# Side-chain changes in a nanobody designed against a Cro/CI family regulator

A lone tyrosine was the only aromatic residue at the modelled binding site on the target, a Cro/CI family transcriptional regulator from Pseudomonadota. With nearby leucines, it offered a small hydrophobic patch in a largely polar surface.

Target sequence: MKELIAYLNQLEPDQRVDFCTRCGTSVGYIRKASSIGQRLGESLCINIERESNQLIRCETLRPDVDWGYIRNTAA

Starting nanobody (VHH): QVQLQESGGGLVQPGSSLRLSCAASGFTFDKYFMHWVRQAPGKGPEWVSSIMGVLGLSNYATSVKGRFSISRDNPSKTLYLQMNSLRPEDSAVYYCAASKAFYPYTYGGEFDYRGQGTQVTVSS

All structures and effects described here were computed rather than measured, with each outcome resting on a structure prediction model's assessment of the interface. Numbering runs sequentially along each chain and follows no antibody scheme.

In the starting binder, Phe33 of CDR1 covered target Tyr7, Gln10, Leu11 and Leu55. CDR2 lay along the target helix bearing Glu3 and Ala6, while both CDR2 and CDR3 reached the loop around target Asn53. Each variant was built from the running best and compared with it, and its changes were carried forward only where stated.

## Ser58Phe + Asn59Asp

In CDR2, Ser58 grazed target Gln54 and Leu55, and Asn59 hydrogen-bonded to the backbone of target Asn53. The variant was computed to be strongly unfavorable. It could not be placed reliably on the target, so its contacts offered no explanation.

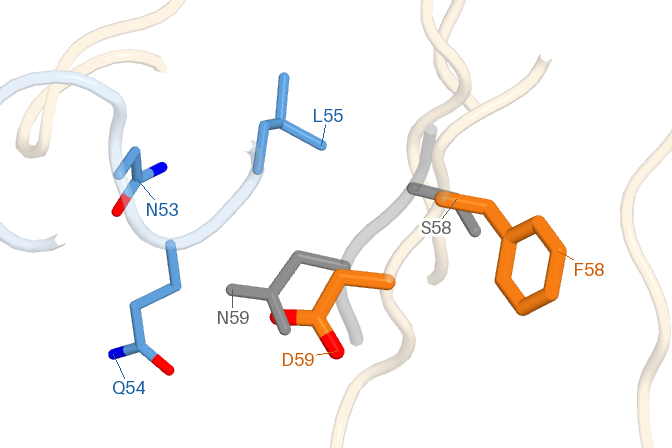
Asn59Asp + Ser58Phe near target Asn53, Gln54 and Leu55, with old side chains in gray, new ones in orange and target residues in blue. These views use one predicted model apiece and draw its polar contacts as dashes; the description keeps to bonds found in a majority of the models.

## Asp30Leu + Asn59His

Asp30 of CDR1 had only marginal contact with target Gln10, while binder Asn59 bonded to the backbone of target Asn53. The pair was predicted to be neutral and was not retained. Leu30 remained peripheral, and His59 lay against target Gln54 and hydrogen-bonded to it, perhaps trading one polar contact for a comparable one.

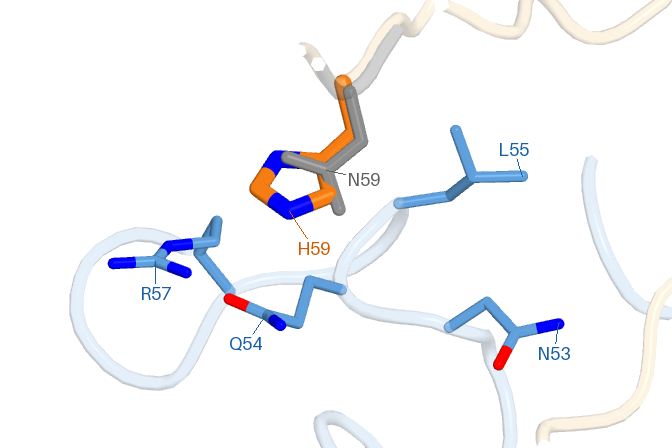
Asn59His beside target Asn53, Gln54, Leu55 and Arg57.

## Leu57Tyr + Pro104Arg

Leu57 of CDR2 rested on target Glu3, and Pro104 of CDR3 on target Glu51. Replacing both was predicted to weaken binding. No dependable arrangement of the complex emerged, and neither change could be singled out as the cause.

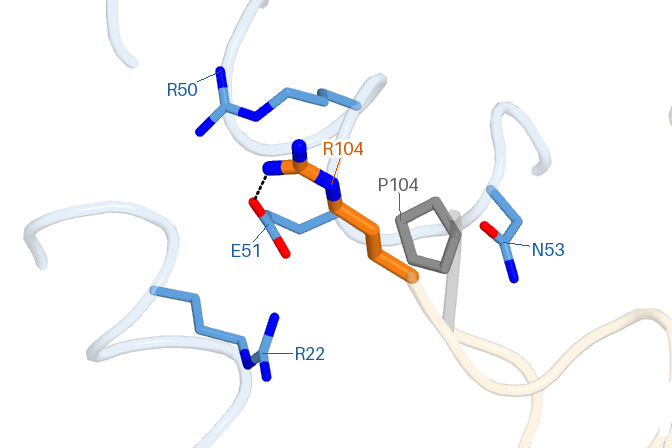
Pro104Arg with target Arg22, Arg50, Glu51 and Asn53.

## Gly53Ser + Phe102Ile + Pro104Arg

Gly53 of CDR2 made a backbone hydrogen bond to target Gln10. In CDR3, Phe102 lay against target Asn53 and Leu55, and Pro104 against target Glu51. This variant was computed to be favorable and became the running best. Ser53 kept the backbone bond, Ile102 contacted target Leu55, and Arg104 found no stable partner. These contacts did not explain the gain, although a compact aliphatic side chain may have suited the hydrophobic patch better than a phenyl ring.

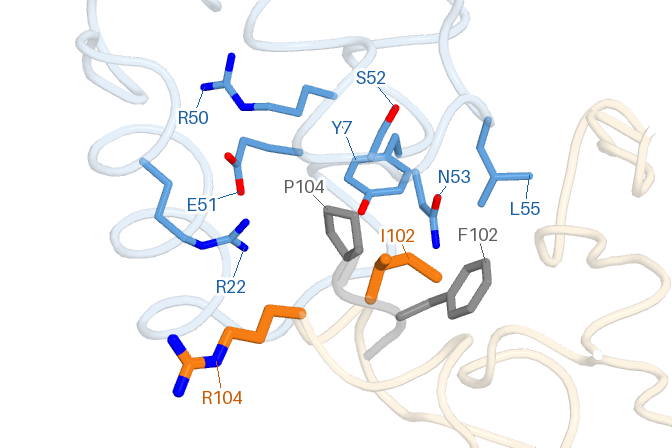
Phe102Ile + Pro104Arg among target Tyr7, Arg22, Glu51, Asn53 and Leu55.

## Asn59Ser + Tyr107Arg

Binder Asn59 now leaned on target Gln54, and Tyr107 of CDR3 on target Asn53. The changes were predicted to strengthen binding greatly, and both entered the running best. Ser59 hydrogen-bonded to the backbone of target Asn53 and fitted against target Gln54 and Leu55, while Arg107 lay along target Asn53 and bonded to it. Framework Trp47 also reached that asparagine, and Ile102 gained contact with target Ser52 and a backbone bond to target Arg22. A short and a long hydrogen-bond donor together probably seated the target loop more closely, although their contributions were not separated.

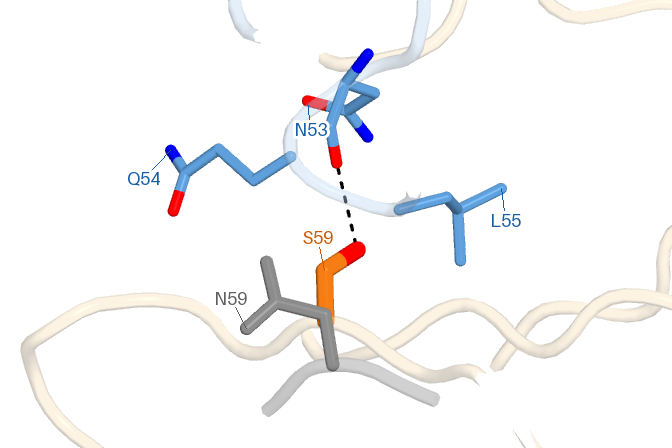
Asn59Ser next to target Asn53, Gln54 and Leu55.

## Leu57Phe + Ser59Gly + Arg107Glu

Binder Leu57 touched target Glu3, and Ser59 and Arg107 both hydrogen-bonded to target Asn53. The combination was predicted to be highly deleterious. Phe57 still met the glutamate, but Gly59 only skimmed the target loop and Glu107 had no persistent contact. Losing both donors to the asparagine was the likely cost, since neither new residue has a side chain that normally donates a hydrogen bond.

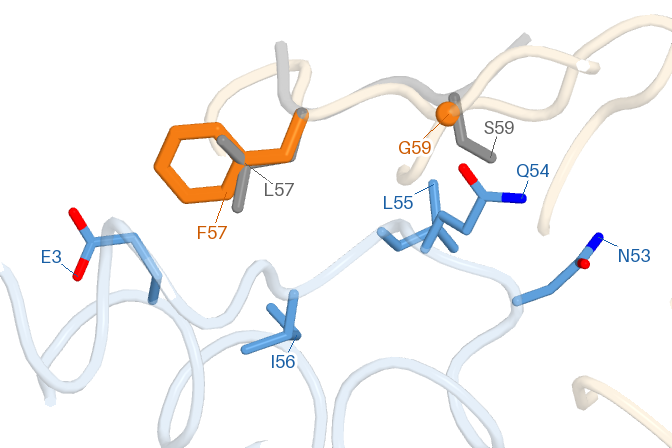
Ser59Gly + Leu57Phe with target Glu3, Asn53, Gln54 and Leu55.

## Ser53Gly + Ile102Phe

Binder Ser53 bonded through its backbone to target Gln10. Ile102 nestled among target Tyr7, Ser52, Asn53 and Leu55, with a backbone bond to target Arg22. Restoring the two starting residues was predicted to weaken binding sharply. Gly53 kept its bond, whereas Phe102 gained a backbone bond to target Tyr7 but left target Ser52 and Arg22. Target Asn53 also lost its Trp47 contact and Arg107 bond, suggesting that the larger ring disturbed the fit around the loop.

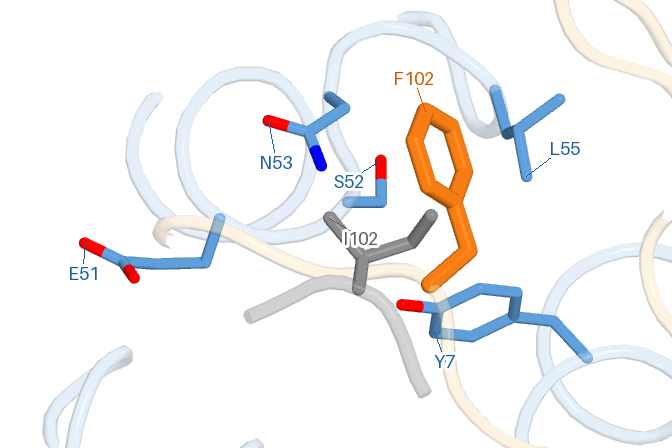
Ile102Phe among target Tyr7, Ser52, Asn53 and Leu55.

## Lys31Tyr + Ser50Leu + Ile102His

Lys31 of CDR1 scarcely reached target Gln10, Ser50 of CDR2 brushed target Asn53 and Leu55, and Ile102 sat between target Tyr7 and that loop. The variant was computed to be very unfavorable. Tyr31 stayed peripheral, Leu50 met target Leu55, and His102 touched target Tyr7, Ser52 and Leu55. However, binder positions 47, 102 and 107 all lost hold of target Asn53, possibly because of added bulk at position 50 or the polar ring at 102.

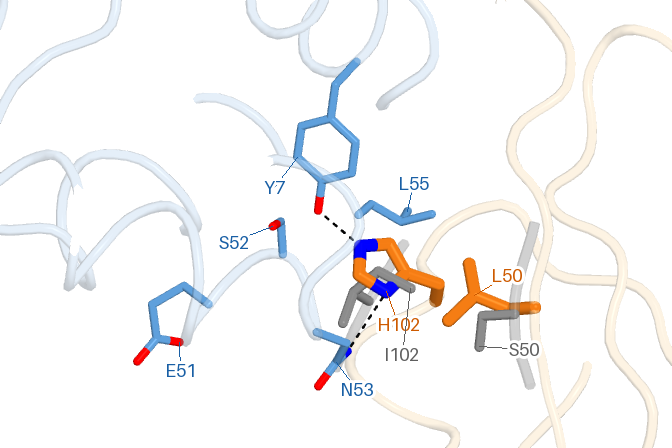
Ile102His + Ser50Leu near target Tyr7, Ser52, Asn53 and Leu55.

## Leu55Asn + Leu57Tyr

Both CDR2 leucines lay against target Glu3, and binder Leu55 also covered target Ala6. Their replacement was predicted to be severely deleterious. Tyr57 kept the glutamate contact, but Asn55 did not settle on the target. The helix surface, which includes the alanine methyl group and the glutamate's methylenes, probably preferred a nonpolar cover.

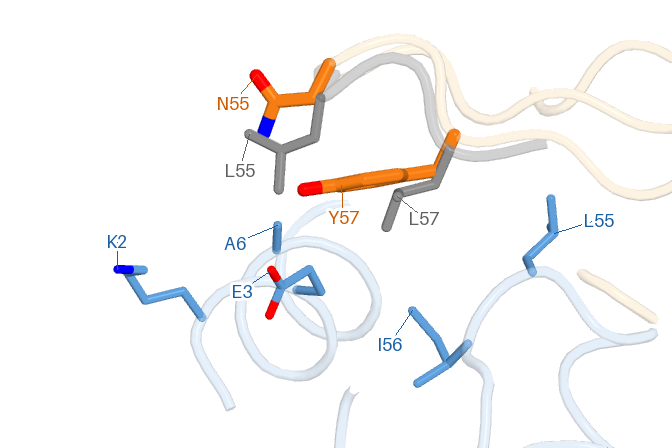
Leu57Tyr + Leu55Asn alongside target Lys2, Glu3 and Ala6.

## Phe33Leu + Ser53His

Binder Phe33 spanned target Tyr7, Gln10, Leu11 and Leu55, and Ser53 made its backbone bond to target Gln10. The pair was predicted to weaken binding substantially. His53 touched and hydrogen-bonded to the glutamine, but binder Tyr32 lost its backbone bond there. Leu33 reached only target Tyr7, from which Ile102 withdrew. Leucine appeared too small to cover the patch.

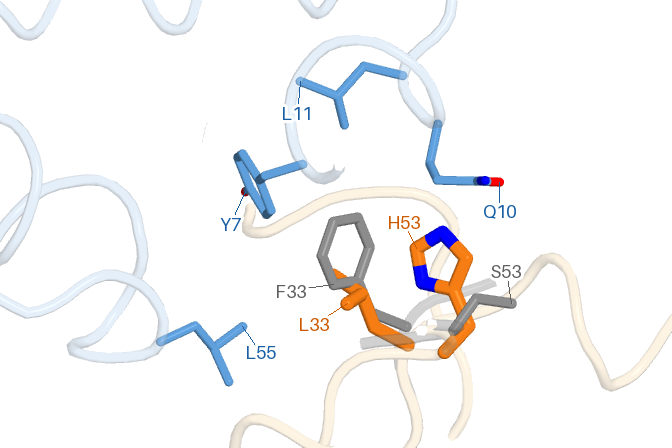
Phe33Leu + Ser53His with target Tyr7, Gln10, Leu11 and Leu55.

## Lys31Leu + Ala101Thr

Binder Lys31 was at the fringe of target Gln10, and Ala101 of CDR3 rested on target Gln15. The result was computed to be unfavorable. Both new residues kept similar contacts, but Ile102 lost its bond to target Arg22, Arg107 no longer lay along target Asn53, and Arg104 approached the similarly charged target Arg50. The branched threonine may have shifted CDR3.

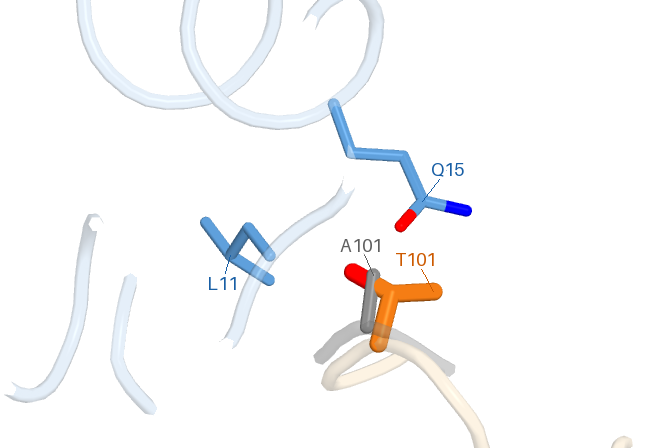
Ala101Thr beside target Leu11 and Gln15.

## Leu57Val + Ser59Thr

Binder Leu57 contacted target Glu3, while Ser59 bonded to the backbone of target Asn53. These conservative changes were predicted to be deleterious. Val57 touched target Glu3 and Leu55, and Thr59 stayed against target Gln54 and Leu55 without the hydrogen bond. The Trp47 contact and the bond from Ile102 to target Arg22 also disappeared. Threonine's extra methyl group may have kept its hydroxyl from aligning with the target backbone.

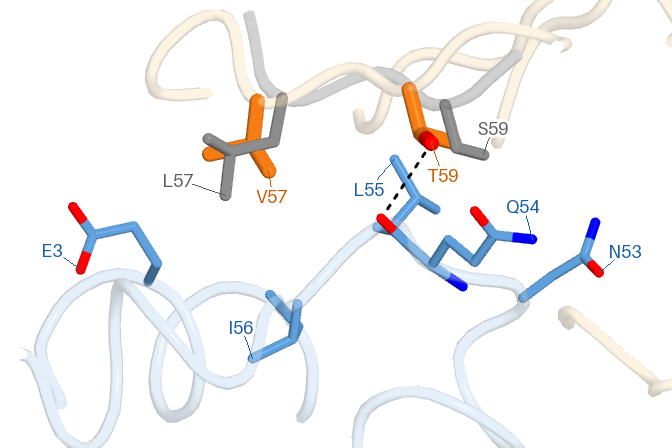
Ser59Thr + Leu57Val near target Glu3, Asn53, Gln54 and Leu55.

## Phe33Met + Ser53Thr

The ring of binder Phe33 covered the hydrophobic patch, and the Ser53 backbone engaged target Gln10. This variant was computed to be markedly unfavorable. Met33 retained target Tyr7 and Gln10 but missed both target leucines. Thr53 added packing and a hydrogen bond at the glutamine, while the bonds made by binder Tyr32 and Arg107 were lost. A flexible chain seemed a poor substitute for a broad, flat ring.

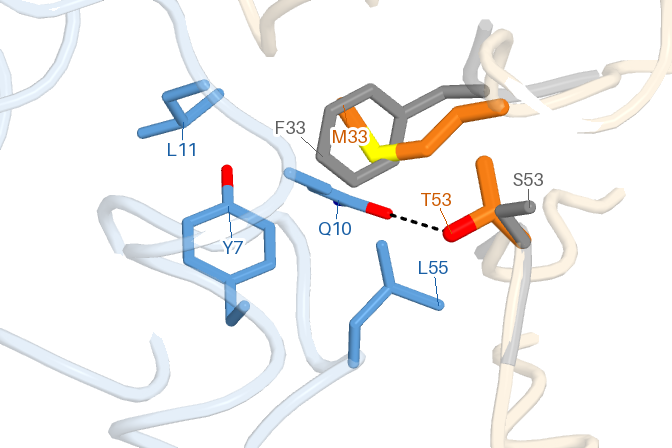
Phe33Met + Ser53Thr among target Tyr7, Gln10, Leu11 and Leu55.

## Lys100Tyr + Ile102His

Lys100 of CDR3, initially salt-bridged to target Glu12, only grazed that residue and target Leu11 in the running best. Ile102 bridged target Tyr7 and the target's Asn53 loop. The changes were predicted to weaken binding greatly. Tyr100 lay on target Glu12 and hydrogen-bonded to it, but His102 had no lasting contact, and Arg107 left target Asn53. A gain at the rim evidently could not offset the losses at the center.

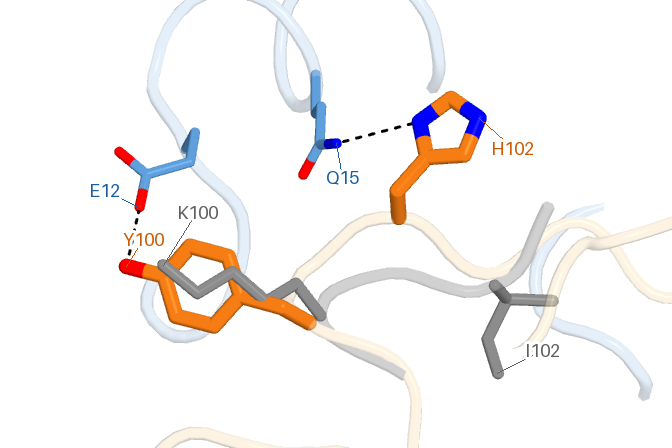
Ile102His + Lys100Tyr with target Glu12 and Gln15, the old binder superimposed on the new pose.

## Lys100Tyr + Tyr103Asn

In CDR3, Lys100 made glancing contact with target Leu11 and Glu12, as did Tyr103 with target Gln15. The pair was predicted to be deleterious. Tyr100 again bonded to target Glu12, Asn103 remained marginal, and salt bridges formed from binder Lys31 to target Glu12 and from binder Arg107 to target Glu51. Target Asn53 nevertheless lost its Arg107 bond and Trp47 contact, which may have mattered more than the new charge pairs.

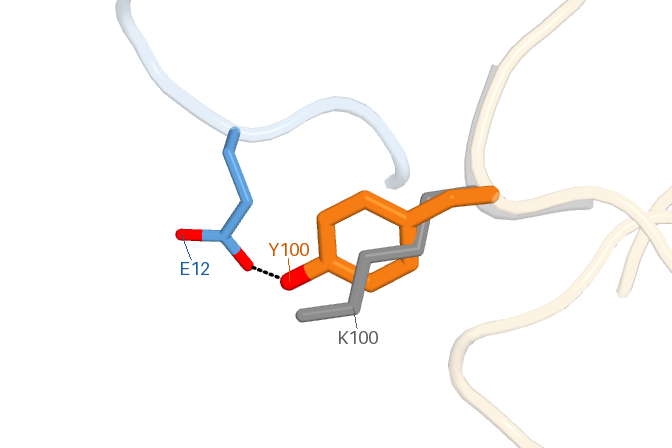
Lys100Tyr next to target Glu12.

## Ser53Gly + Leu55Gly + Tyr103Thr

Binder Ser53 bonded to target Gln10, binder Leu55 covered target Glu3 and Ala6, and Tyr103 brushed target Gln15. Together the changes were computed to be unfavorable. Gly53 kept its backbone bond and Thr103 skimmed target Arg22, but Gly55 lost the helix and Tyr32 lost its bond to target Gln10. Reduced nonpolar contact and a more flexible CDR2 were plausible causes.

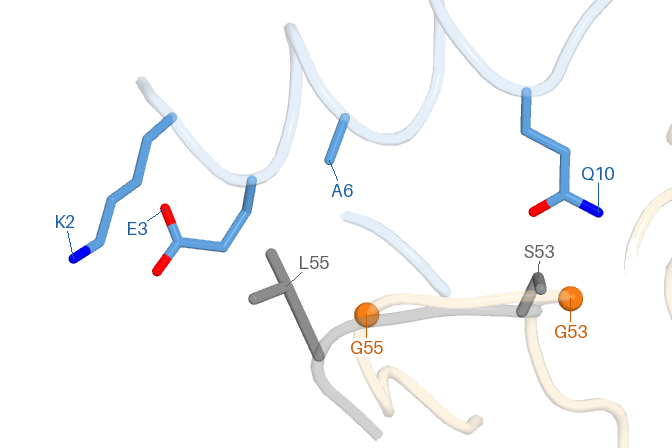
Leu55Gly + Ser53Gly alongside target Lys2, Glu3, Ala6 and Gln10.

## Phe33Tyr + Ser53Gly

Binder Phe33 lay across target Tyr7, Gln10, Leu11 and Leu55, and Ser53 bonded to the glutamine. The variant was predicted to be strongly deleterious. Both positions kept their contacts, and Tyr33 even added a hydrogen bond to the backbone of target Tyr7, so the contacts did not account for the outcome. Burying a hydroxyl group or loosening CDR2 with glycine might have been costly.

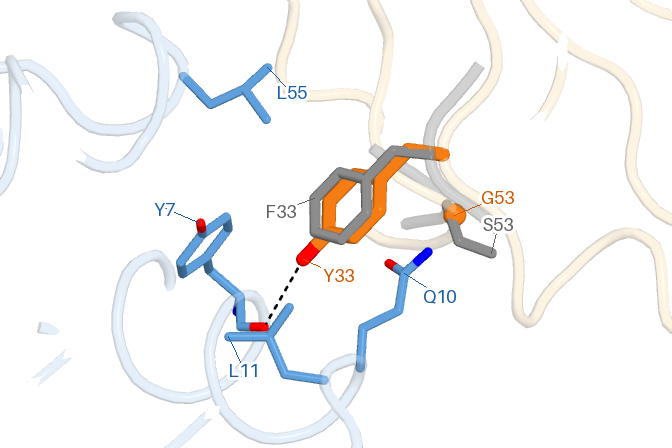
Phe33Tyr + Ser53Gly with target Tyr7, Gln10, Leu11 and Leu55.

## Lys100Ser + Ile102Phe + Arg107Lys

In CDR3, Lys100 hardly met target Leu11 and Glu12, Ile102 fitted among target Tyr7, Ser52, Asn53 and Leu55, and Arg107 bonded to the asparagine. The set was predicted to weaken binding sharply. Ser100 was peripheral, and Lys107 preserved the arginine's contacts. Phe102 again gave up target Ser52 and Arg22, and Trp47 again lost target Asn53. This recurring pattern pointed to the phenylalanine, although no variant changed it alone.

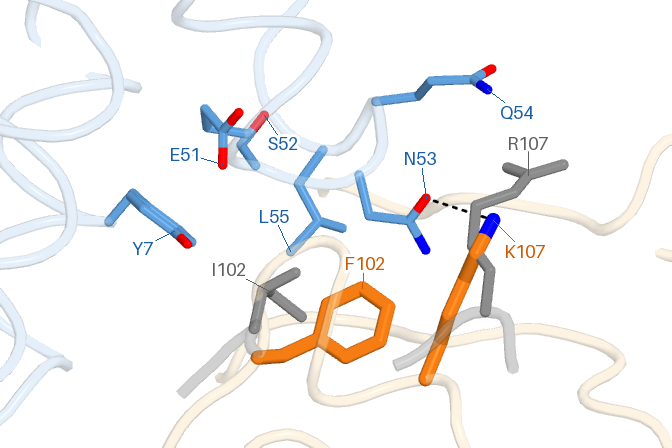
Ile102Phe + Arg107Lys among target Tyr7, Ser52, Asn53 and Leu55.

## Ser53Tyr + Leu57Arg

In CDR2, Ser53 made a backbone bond to target Gln10, and Leu57 rested on target Glu3. The combination was computed to be highly unfavorable. Arg57 formed a salt bridge with the glutamate, and Tyr53 lay against the glutamine. However, the backbone bonds from binder positions 32 and 53 were lost, as was the packing of Arg107 against target Asn53. The bulky tyrosine may have pushed the binder backbone away from the helix.

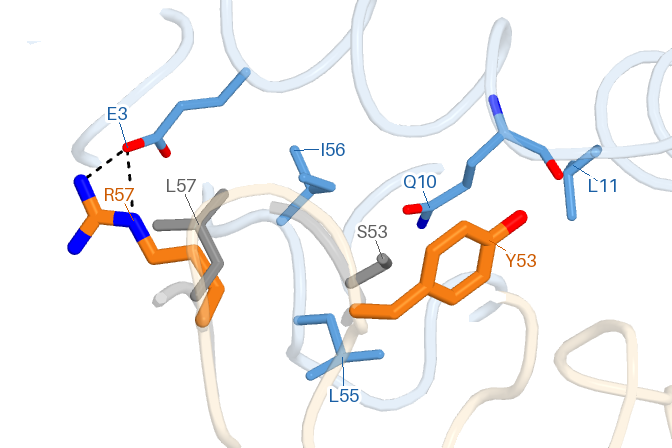
Leu57Arg + Ser53Tyr near target Glu3, Gln10, Leu11 and Leu55.

## Gly53Ser + Asn59Ser + Phe102Ile + Pro104Arg + Tyr107Arg

The best design overall carried these five changes, which together were predicted to strengthen binding greatly over the start. Its interface was modelled with confidence, although framework Lys65 lay near another positive residue, target Arg57.

Final sequence: QVQLQESGGGLVQPGSSLRLSCAASGFTFDKYFMHWVRQAPGKGPEWVSSIMSVLGLSSYATSVKGRFSISRDNPSKTLYLQMNSLRPEDSAVYYCAASKAIYRYTRGGEFDYRGQGTQVTVSS

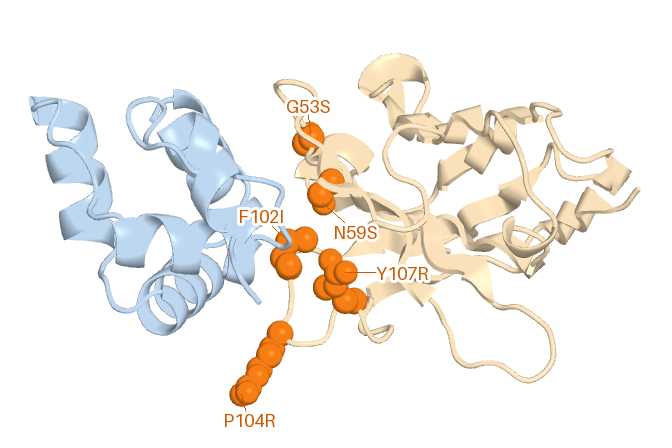
The final complex, with the target in pale blue, the binder in pale orange and side chains that differ from the start as orange spheres.

## What the predictions favored

At the hydrophobic patch around target Tyr7 and Leu55, the predictions favored phenylalanine at binder position 33 and the compact, aliphatic isoleucine at 102. At target Asn53, they favored a small donor, Ser59, for the backbone and a long donor, Arg107, for the side chain, with framework Trp47 alongside. On the target helix, they favored nonpolar cover from binder Met52, Leu55 and Leu57, together with a small serine at 53 and backbone bonds from positions 32 and 53 to target Gln10.

Because every variant combined changes, preferences at single positions remain inferences. The predictions disfavored binders with leucine, methionine or tyrosine at 33, a ring at 53 or 102, glycine or asparagine at 55, aspartate, glycine or threonine at 59, or glutamate at 107. New salt bridges or hydrogen bonds to the outlying target glutamates did not compensate when contacts with target Gln10, Asn53 or the hydrophobic patch were lost.